# Fitting a nanobody to a Rieske domain

How does one protein cover a surface that is partly charged and partly oily? Our target, a Rieske (2Fe-2S) iron-sulphur domain protein from Actinomycetota, presents acidic side chains on its strands beside a loop that mixes hydrophobic and polar residues. A binder has to bury the oily groups while giving the polar ones partners to replace the water they lose.

The target sequence is: MPLCRVGELAPGEMRRVVREDGPPLAVYNVDGVFHATDDTCTHARASLTEGDLDGCEVVCPVHMGAFDVRSGEPLCFPVTRALRTYEVAVEDGVVWALDSAPARS

The starting binder, a nanobody of 121 residues, is: EVQLVESGGGTVQPGGSLRLSCEVSGTTLKILSMGWDRQAPGKQRELVATIRYSGKKIYADSVKGRFAISRDKDKNTVYLEMNNLKPEDTAVYYCDVFTYDPVTREGTQSWGQGTQVTVSS

Modelled complex:
């Protein structure tokens, strides 16, 4: 699934990516390295890309929980469940999320 | 079971200094953050300072420039150096730790019993 072109997202920026077949994804540029997660905070139905990105940490705008965008690890209360992360590939100047199918229980 | 052993609290005059310590034991889980909260009488518990596994430090605005958090990863110990203490810093200070279980993919916050810090003229 294409997320963005390399030049569209500067270091320190993030972007929500809407898709037809599942919840939106988030793409992050952390010091020139791209990462991808679900965009929905695991604590509340909030968009992480509407919050703040500080280095590798995204801060949810609703309850100020934080996640490491590289691992999906929750970093502080009130968030406790990890984010789903997606492997990223860059091909021909396009950033792709690999295996982006919705998680099965 | 996670155990948190706090030390360094006490009574000090305004402008004084204290150093709090907290040693964490009884867990093999990754510690993603360690820190200090405080609760003054009649108030809600509030974040004072936290340090992430990455080394990132976060302070409450009321303590920036006066307090310094640090950790010793070898000893699983977090410290809070408190300088230029004021009467409004009087509170019970709680050590906290956030652990992550990669099997359950869940984090858990744990708190110590607290140590009293009193700043009085």
């Amino acid at each position: 699934m294409p997320l963005c072109r390399v030049g569209e997202l500067a270091p320190g920026e993030m972007r929500r990516v809407v898709r037809e077949d599942g919840p939106p994804l988030a793409v992050y540029n952390v010091d020139g390295v791209f990462h991808a997660t679900d965009d929905t905070c695991t604590h509340a139905r909030a968009s992480l890309t509407e919050g703040d990105l500080d280095g590798c940490e995204v801060v949810c705008p609703v309850h100020m929980g934080a996640f490491d965008v590289r691992s999906g690890e929750p970093l502080c209360f009130p968030v406790t469940r990890a984010l789903r992360t997606y492997e990223v590939a860059v091909e021909d100047g396009v950033v792709w999320a690999l295996d982006s199918a919705p998680a099965r229980s | 079971e996670v155990q948190l052993v706090e030390s360094g609290g006490g009574t000090v005059q305004p402008g004084g200094s204290l150093r709090l310590s907290c040693e964490v034991s009884g867990t093999t889980l990754k510690i993603l953050s360690m820190g200090w909260d405080r609760q003054a009488p009649g108030k809600q518990r509030e974040l004072v300072a936290t340090i992430r596994y990455s080394g990132k430090k976060i302070y409450a605005d009321s303590v920036k420039g006066r307090f310094a958090i640090s950790r010793d990863k070898d000893k699983n110990t977090v410290y809070l150096e408190m300088n230029n203490l004021k009467p409004e810093d009087t509170a019970v200070y709680y050590c906290d730790v956030f652990t992550y279980d990669p099997v359950t993919r869940e984090g858990t916050q744990s708190w110590g019993q607290g140590t009293q810090v009193t700043v009085s003229s």

Numbering runs sequentially along each chain, with no antibody scheme applied. Every structure and every change in binding here is a computer prediction, not an experimental observation. Each step mutates the running best, initially the starting nanobody, and is compared with it.

## The target loop and the neighbouring strands

What does F98→P do in the binder's CDR3? The design ranks far lower. F98 lies against target P74, L75 and C76, whereas the proline variant cannot be docked with any confidence. Proline removes a broad aromatic face and constrains the backbone, and either change could be responsible.

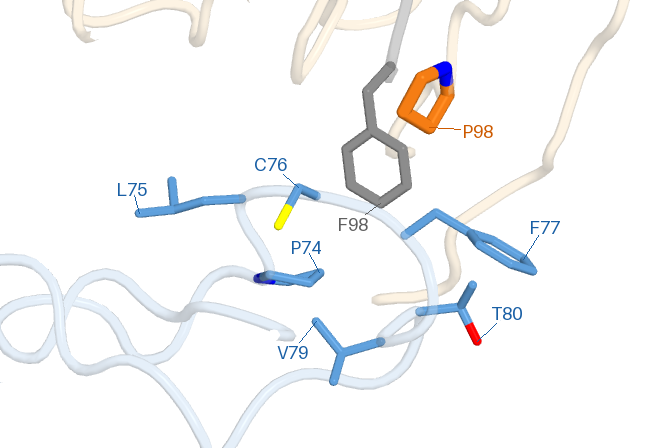
F98→P beside target P74, L75, C76 and F77, with the old side chain in gray, the new one in orange and target residues in blue. Here and below, any dashes link polar atoms that lie close in one sampled model; the text counts only contacts that most of the models share.

How does F98→L compare? It too is far inferior by the score, and its placement is just as uncertain. Leucine is hydrophobic and spares the backbone proline's constraint, so oiliness alone seems insufficient. The target's P74–C76 stretch probably suits the size and flatness of the ring.

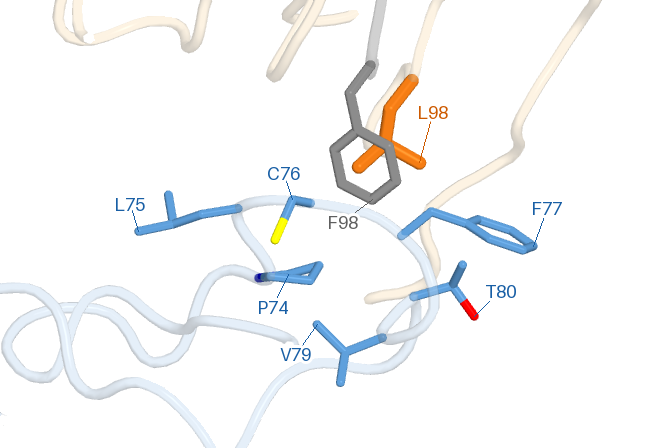
F98→L with target P74, L75, C76 and F77.

In the binder's CDR2, what comes of R52→P? The variant ranks much lower. R52 forms a salt bridge with target E57 and also rests against L75 and C76. Proline offers neither the charge nor the reach for that double role, and no reliable complex emerges.

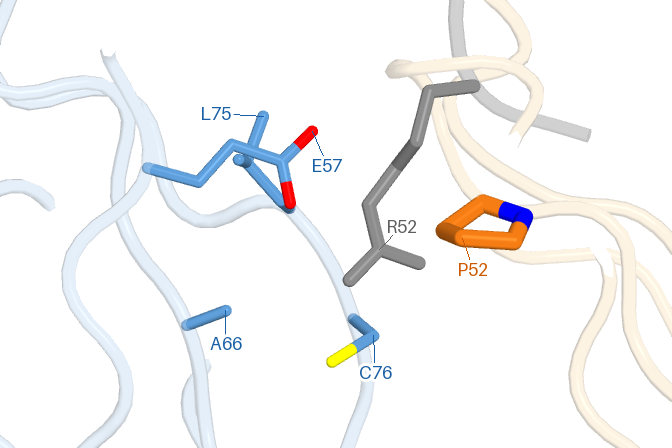
R52→P with target E57, A66, L75 and C76.

What about S33→Q in CDR1? By the score, it is inferior. Binder S33 hydrogen-bonds to the backbone of target L75, while glutamine only grazes L75 and C76. Binder L32 loses its packing against L75 as well. Glutamine can make hydrogen bonds, but its polar end probably sits too far out for such a close partner.

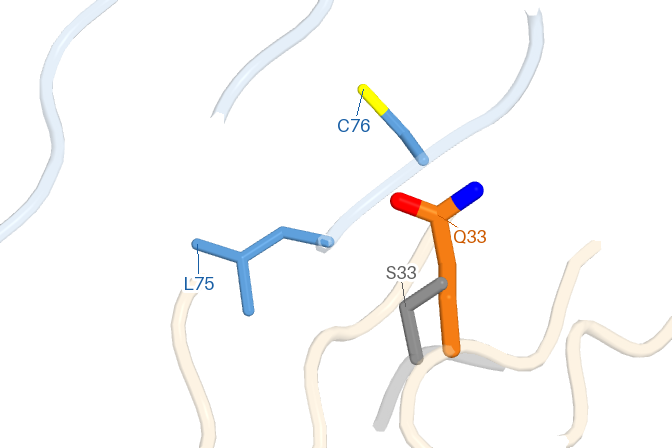
S33→Q with target L75 and C76.

Back in CDR3, how does G107→L fare? It ranks far below the running best. Binder G107 makes a main-chain hydrogen bond with the main chain of target T80, and with leucine the binding arrangement becomes uncertain. Glycine allows close approach and unusual backbone angles, either of which a bulky side chain might prevent.

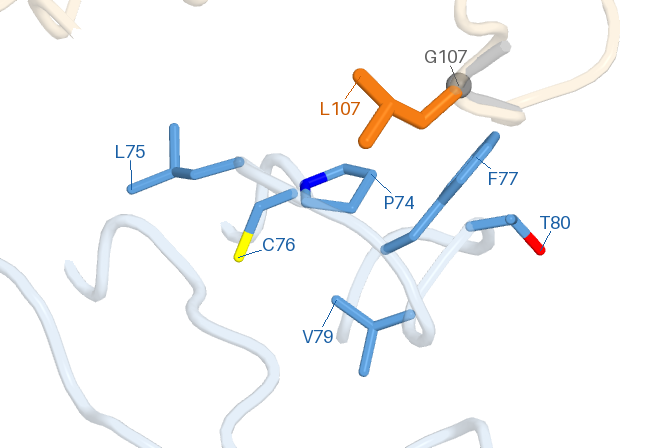
G107→L with target F77, V79 and T80.

What happens with R52→K, which keeps the positive charge in CDR2? The design is far inferior by the score. Arginine's salt bridge to target E57 gives way to a complex that cannot be modelled dependably. Charge alone is apparently not enough: lysine ends in a compact amine, while arginine's flat guanidinium can donate several hydrogen bonds and pack against a surface.

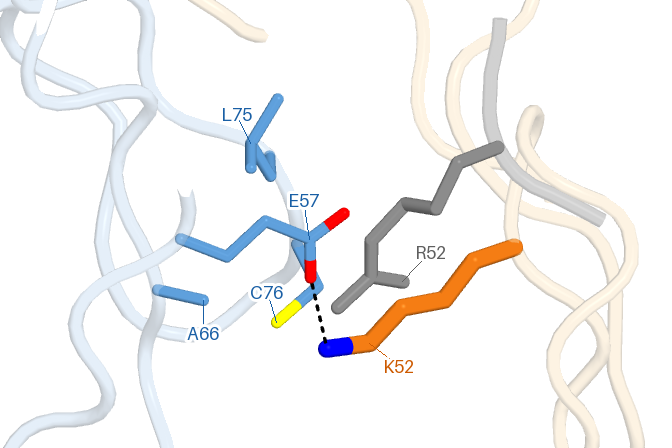
R52→K with target E57, A66, L75 and C76.

And R52→Q, a neutral but polar substitution? This also ranks far lower, again without a trustworthy placement. Glutamine is shorter and cannot form a salt bridge with target E57. Taken with proline and lysine, it suggests that the site needs arginine's length, shape and charge together.

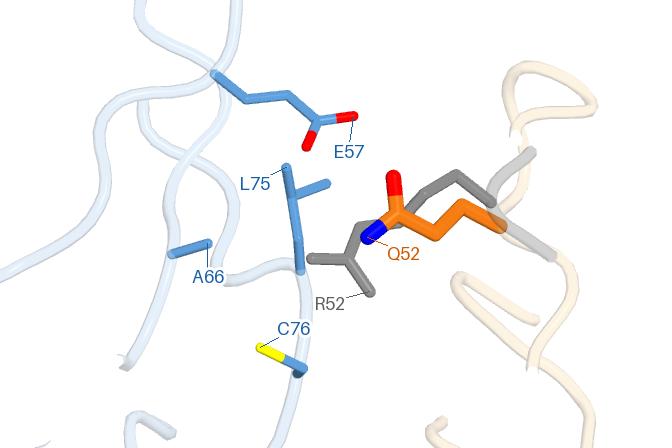
R52→Q with target E57, A66, L75 and C76.

## CDR3 along the target loop

What is the effect of R105→P? The design ranks lower. Binder R105 packs against target A82, pairs with it backbone to backbone, and hydrogen-bonds to the backbone of L83. Proline merely brushes target T80, R81 and A82. It has neither a backbone NH nor a side-chain donor, which plausibly explains the missing bonds.

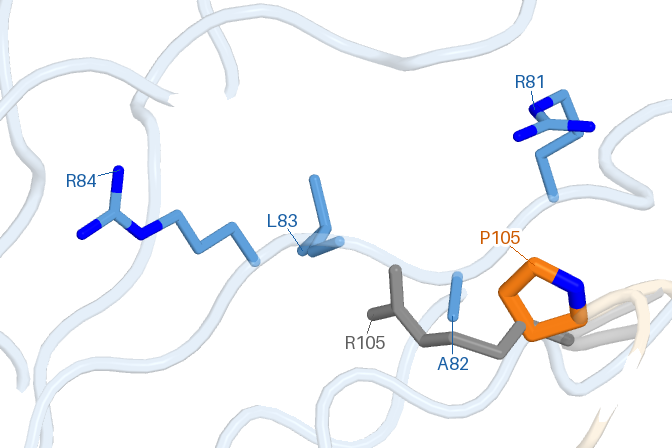
R105→P with target R81, A82 and L83.

Next door, what does E106→L change? The ranking is essentially unchanged, and the running best keeps its glutamate. Both binder side chains pack against target R81. An acid beside an arginine might suggest a salt bridge, but the modelled contact is simple packing, which leucine can apparently supply equally well.

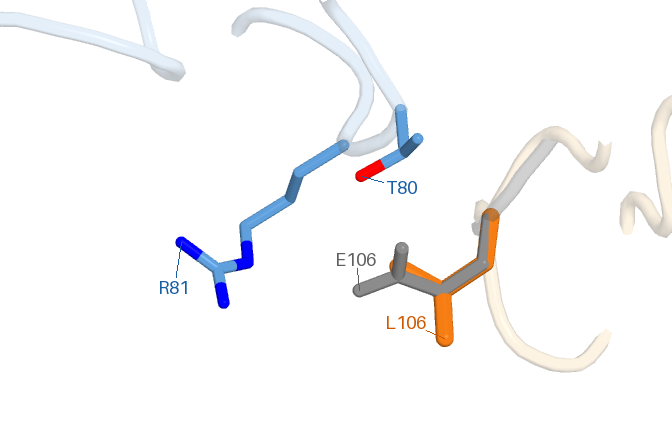
E106→L with target T80 and R81.

Further along CDR3, where does Q109→T leave the design? It is inferior by the score. Binder Q109 lies against target F77, while the threonine variant has no well-defined position on the target. A shorter side chain that branches near the backbone may fail to reach the ring, though so uncertain a structure cannot confirm that.

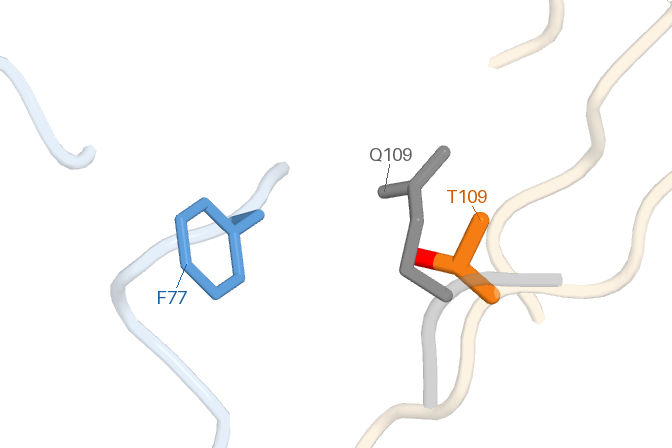
Q109→T with target F77.

## CDR1 and CDR2 around the target's L75

What does L32→W bring to CDR1? It ranks lower than the running best. Binder L32 touches target E73 and L75, but tryptophan retains only L75. The salt bridge from binder K30 to E73 disappears too, as does the packing of binder R52 against E57 and L75. The large indole seems to disturb the fit of its neighbours.

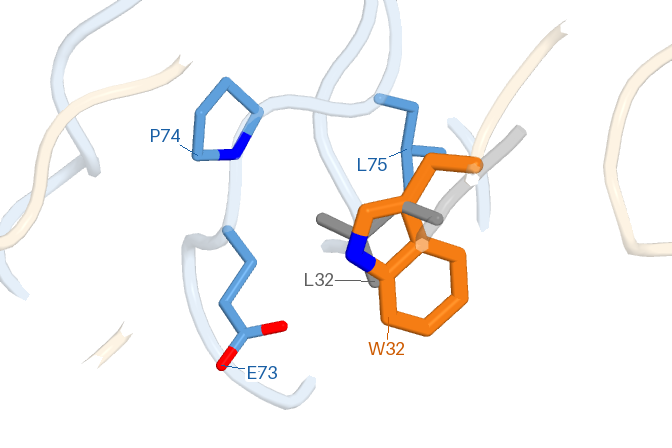
L32→W with target E73, P74 and L75.

How does the design respond to S54→Y in CDR2? It ranks higher and becomes the running best. Binder S54 scarcely reaches target E57, whereas tyrosine hydrogen-bonds to it and packs against C56 and L75. Neighbouring binder Y53 gains a hydrogen bond to target D68 and contact with L75, although binder L32 loses its packing on L75 and R52 its packing on E57. A ring tipped with a hydroxyl likely suits this border between oily and acidic groups.

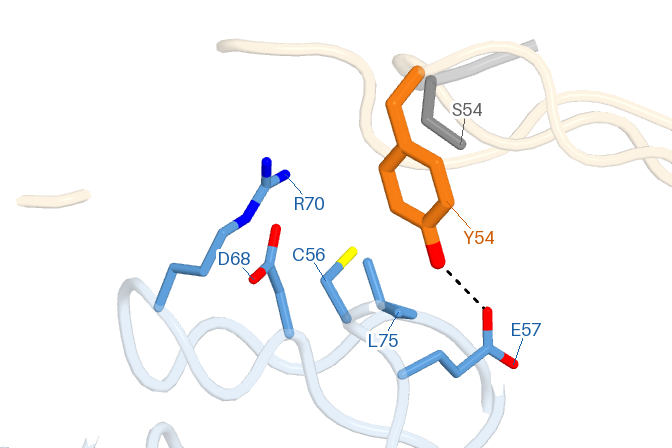
S54→Y with target C56, E57, D68 and L75.

With Y54 in place, what follows from Y53→P? The variant is superior by the score, so the running best now carries Y53→P + S54→Y. Proline keeps tyrosine's packing against target L75 but gives up its hydrogen bond to D68.

Nearby, binder L32 regains L75 and leaves E73, S33 settles against target C76, R52 loses contact with L75, and Y54 trades its hydrogen bond to E57 for packing. These exchanges do not clearly explain the gain. Proline may hold CDR2 in a favourable shape.

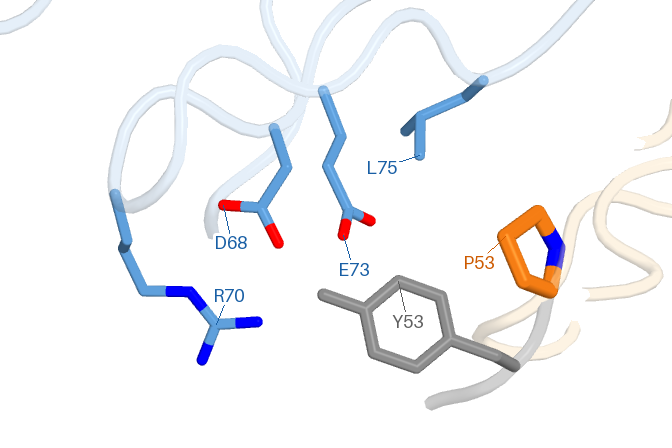
Y53→P with target D68, R70, E73 and L75.

In this altered CDR2, what does R52→V do? The design falls far down the ranking. Binder R52 now packs against target A66 while keeping its salt bridge to E57, and the valine variant yields no credible complex. A short hydrophobic group cannot pair with the acid, which supports the inference that arginine itself is needed.

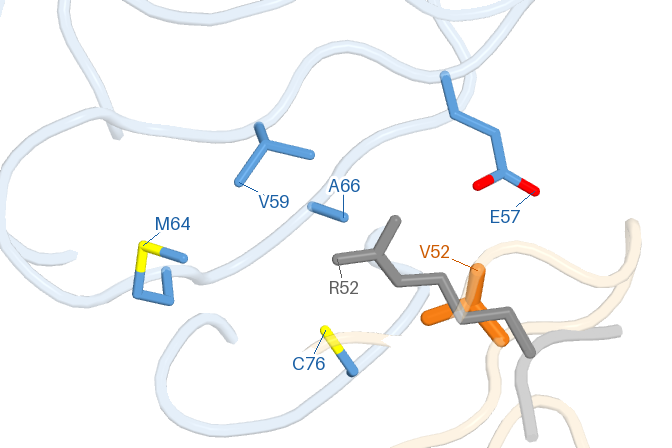
R52→V with target E57, V59 and A66.

What difference does L32→I make in CDR1? The two designs rank about level, and leucine stays. Either isomer packs against target L75, although with isoleucine binder S33 loses its contact with C76. Moving the branch point leaves the size and chemistry alike, which probably accounts for the similar result.

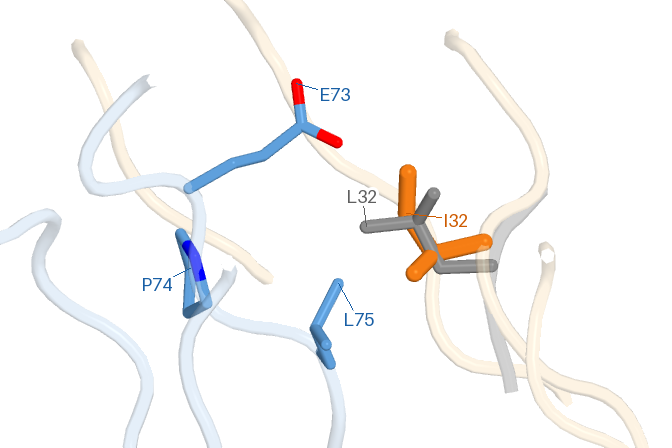
L32→I with target E73, P74 and L75.

## CDR3 and CDR1 facing the target's P74–C76 stretch

How does F98→L behave in the current running best? It is inferior by the score, though the penalty is smaller than in the starting design. Binder F98 now spans target P74, L75, C76, F77 and T80, and leucine holds only C76. Binder L32 shifts from L75 to P74, and binder Y100 picks up target A82, evidently without making up the loss. The reduced coverage supports the idea that the ring's breadth matters.

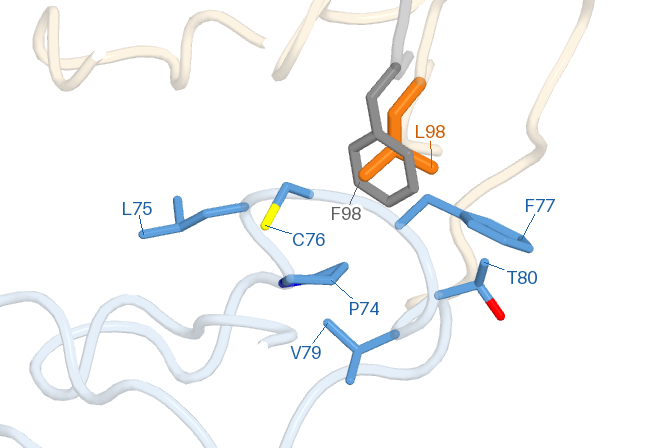
F98→L with target P74, L75, C76, F77 and T80.

What comes of L32→N in CDR1? It ranks higher, and N32 joins P53 and Y54 in the running best. Like leucine, asparagine packs against target L75, but it adds hydrogen bonds to E73 and to the backbone of P74. The three substitutions here suggest a spot with limited room and available polar partners: tryptophan is too bulky, isoleucine offers nothing new, and a compact amide uses those partners.

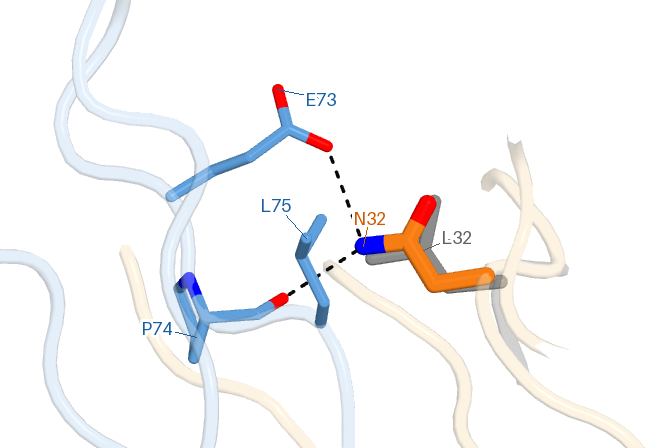
L32→N with target E73, P74 and L75.

Beside it, what is the result of S33→K? By the score, the variant is far inferior. Binder S33 holds the backbone of target L75 through both its main chain and its side chain, and packs against C76. Lysine keeps only the C76 contact, and binder R52 loses its packing against target A66. As with glutamine, a long side chain seems incompatible with the close approach that serine allows.

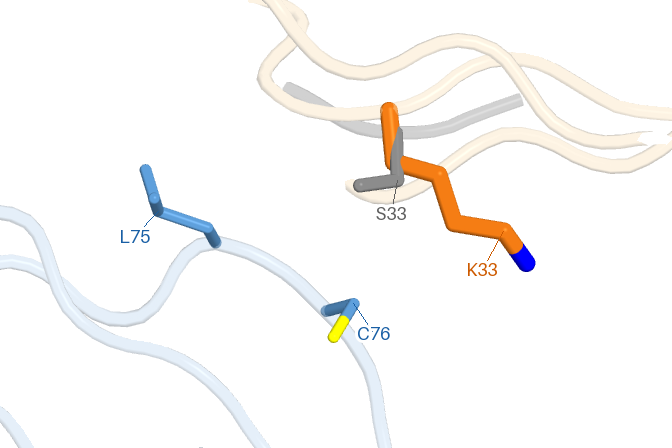
S33→K with target L75 and C76.

## The whole interface

The best design overall carries L32→N + Y53→P + S54→Y. It ranks far higher than the starting nanobody, and its interface is predicted with confidence.

Its sequence is: EVQLVESGGGTVQPGGSLRLSCEVSGTTLKINSMGWDRQAPGKQRELVATIRPYGKKIYADSVKGRFAISRDKDKNTVYLEMNNLKPEDTAVYYCDVFTYDPVTREGTQSWGQGTQVTVSS

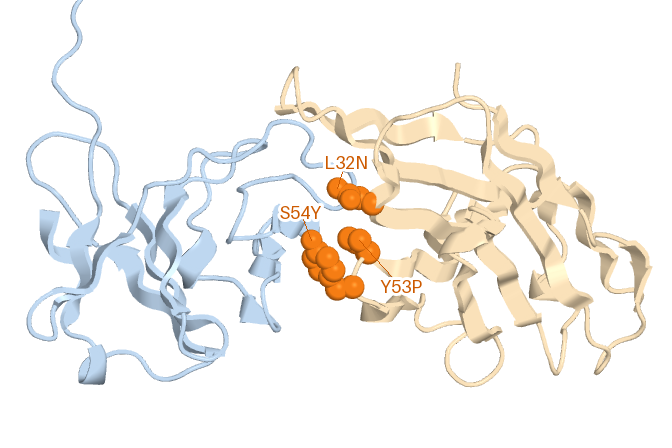
The final complex, with the target in pale blue, the binder in pale orange and the side chains that differ from the start as orange spheres.

So what does this target want from a binder? On the target's P74–F77 stretch, the predictions favor a broad aromatic ring at binder position 98 and a small hydrogen-bonding serine at 33, close to the L75 backbone. At 32 they favor a compact amide that reaches target E73 and the P74 backbone while still touching L75.

Toward the acidic strands, they favor arginine at binder position 52, paired with target E57, followed by proline at 53 and tyrosine at 54. In the final model, that tyrosine packs against target C56, E57, D68 and L75 and hydrogen-bonds to D68. Binder K30 and K56 form salt bridges with target E73 and D54 respectively, and binder Y100 packs against E73 and P74, but no step tests these positions.

Along CDR3, the predictions favor keeping the backbone pairing of binder R105 with target A82 and of G107 with T80, together with Q109 against F77. Position 106 accepts either glutamate or leucine. Predicted binding suffers from long side chains at 33, bulk at 32 or 107, proline at 105, threonine at 109, loss of the ring at 98, and every replacement tried for R52, even the positively charged lysine.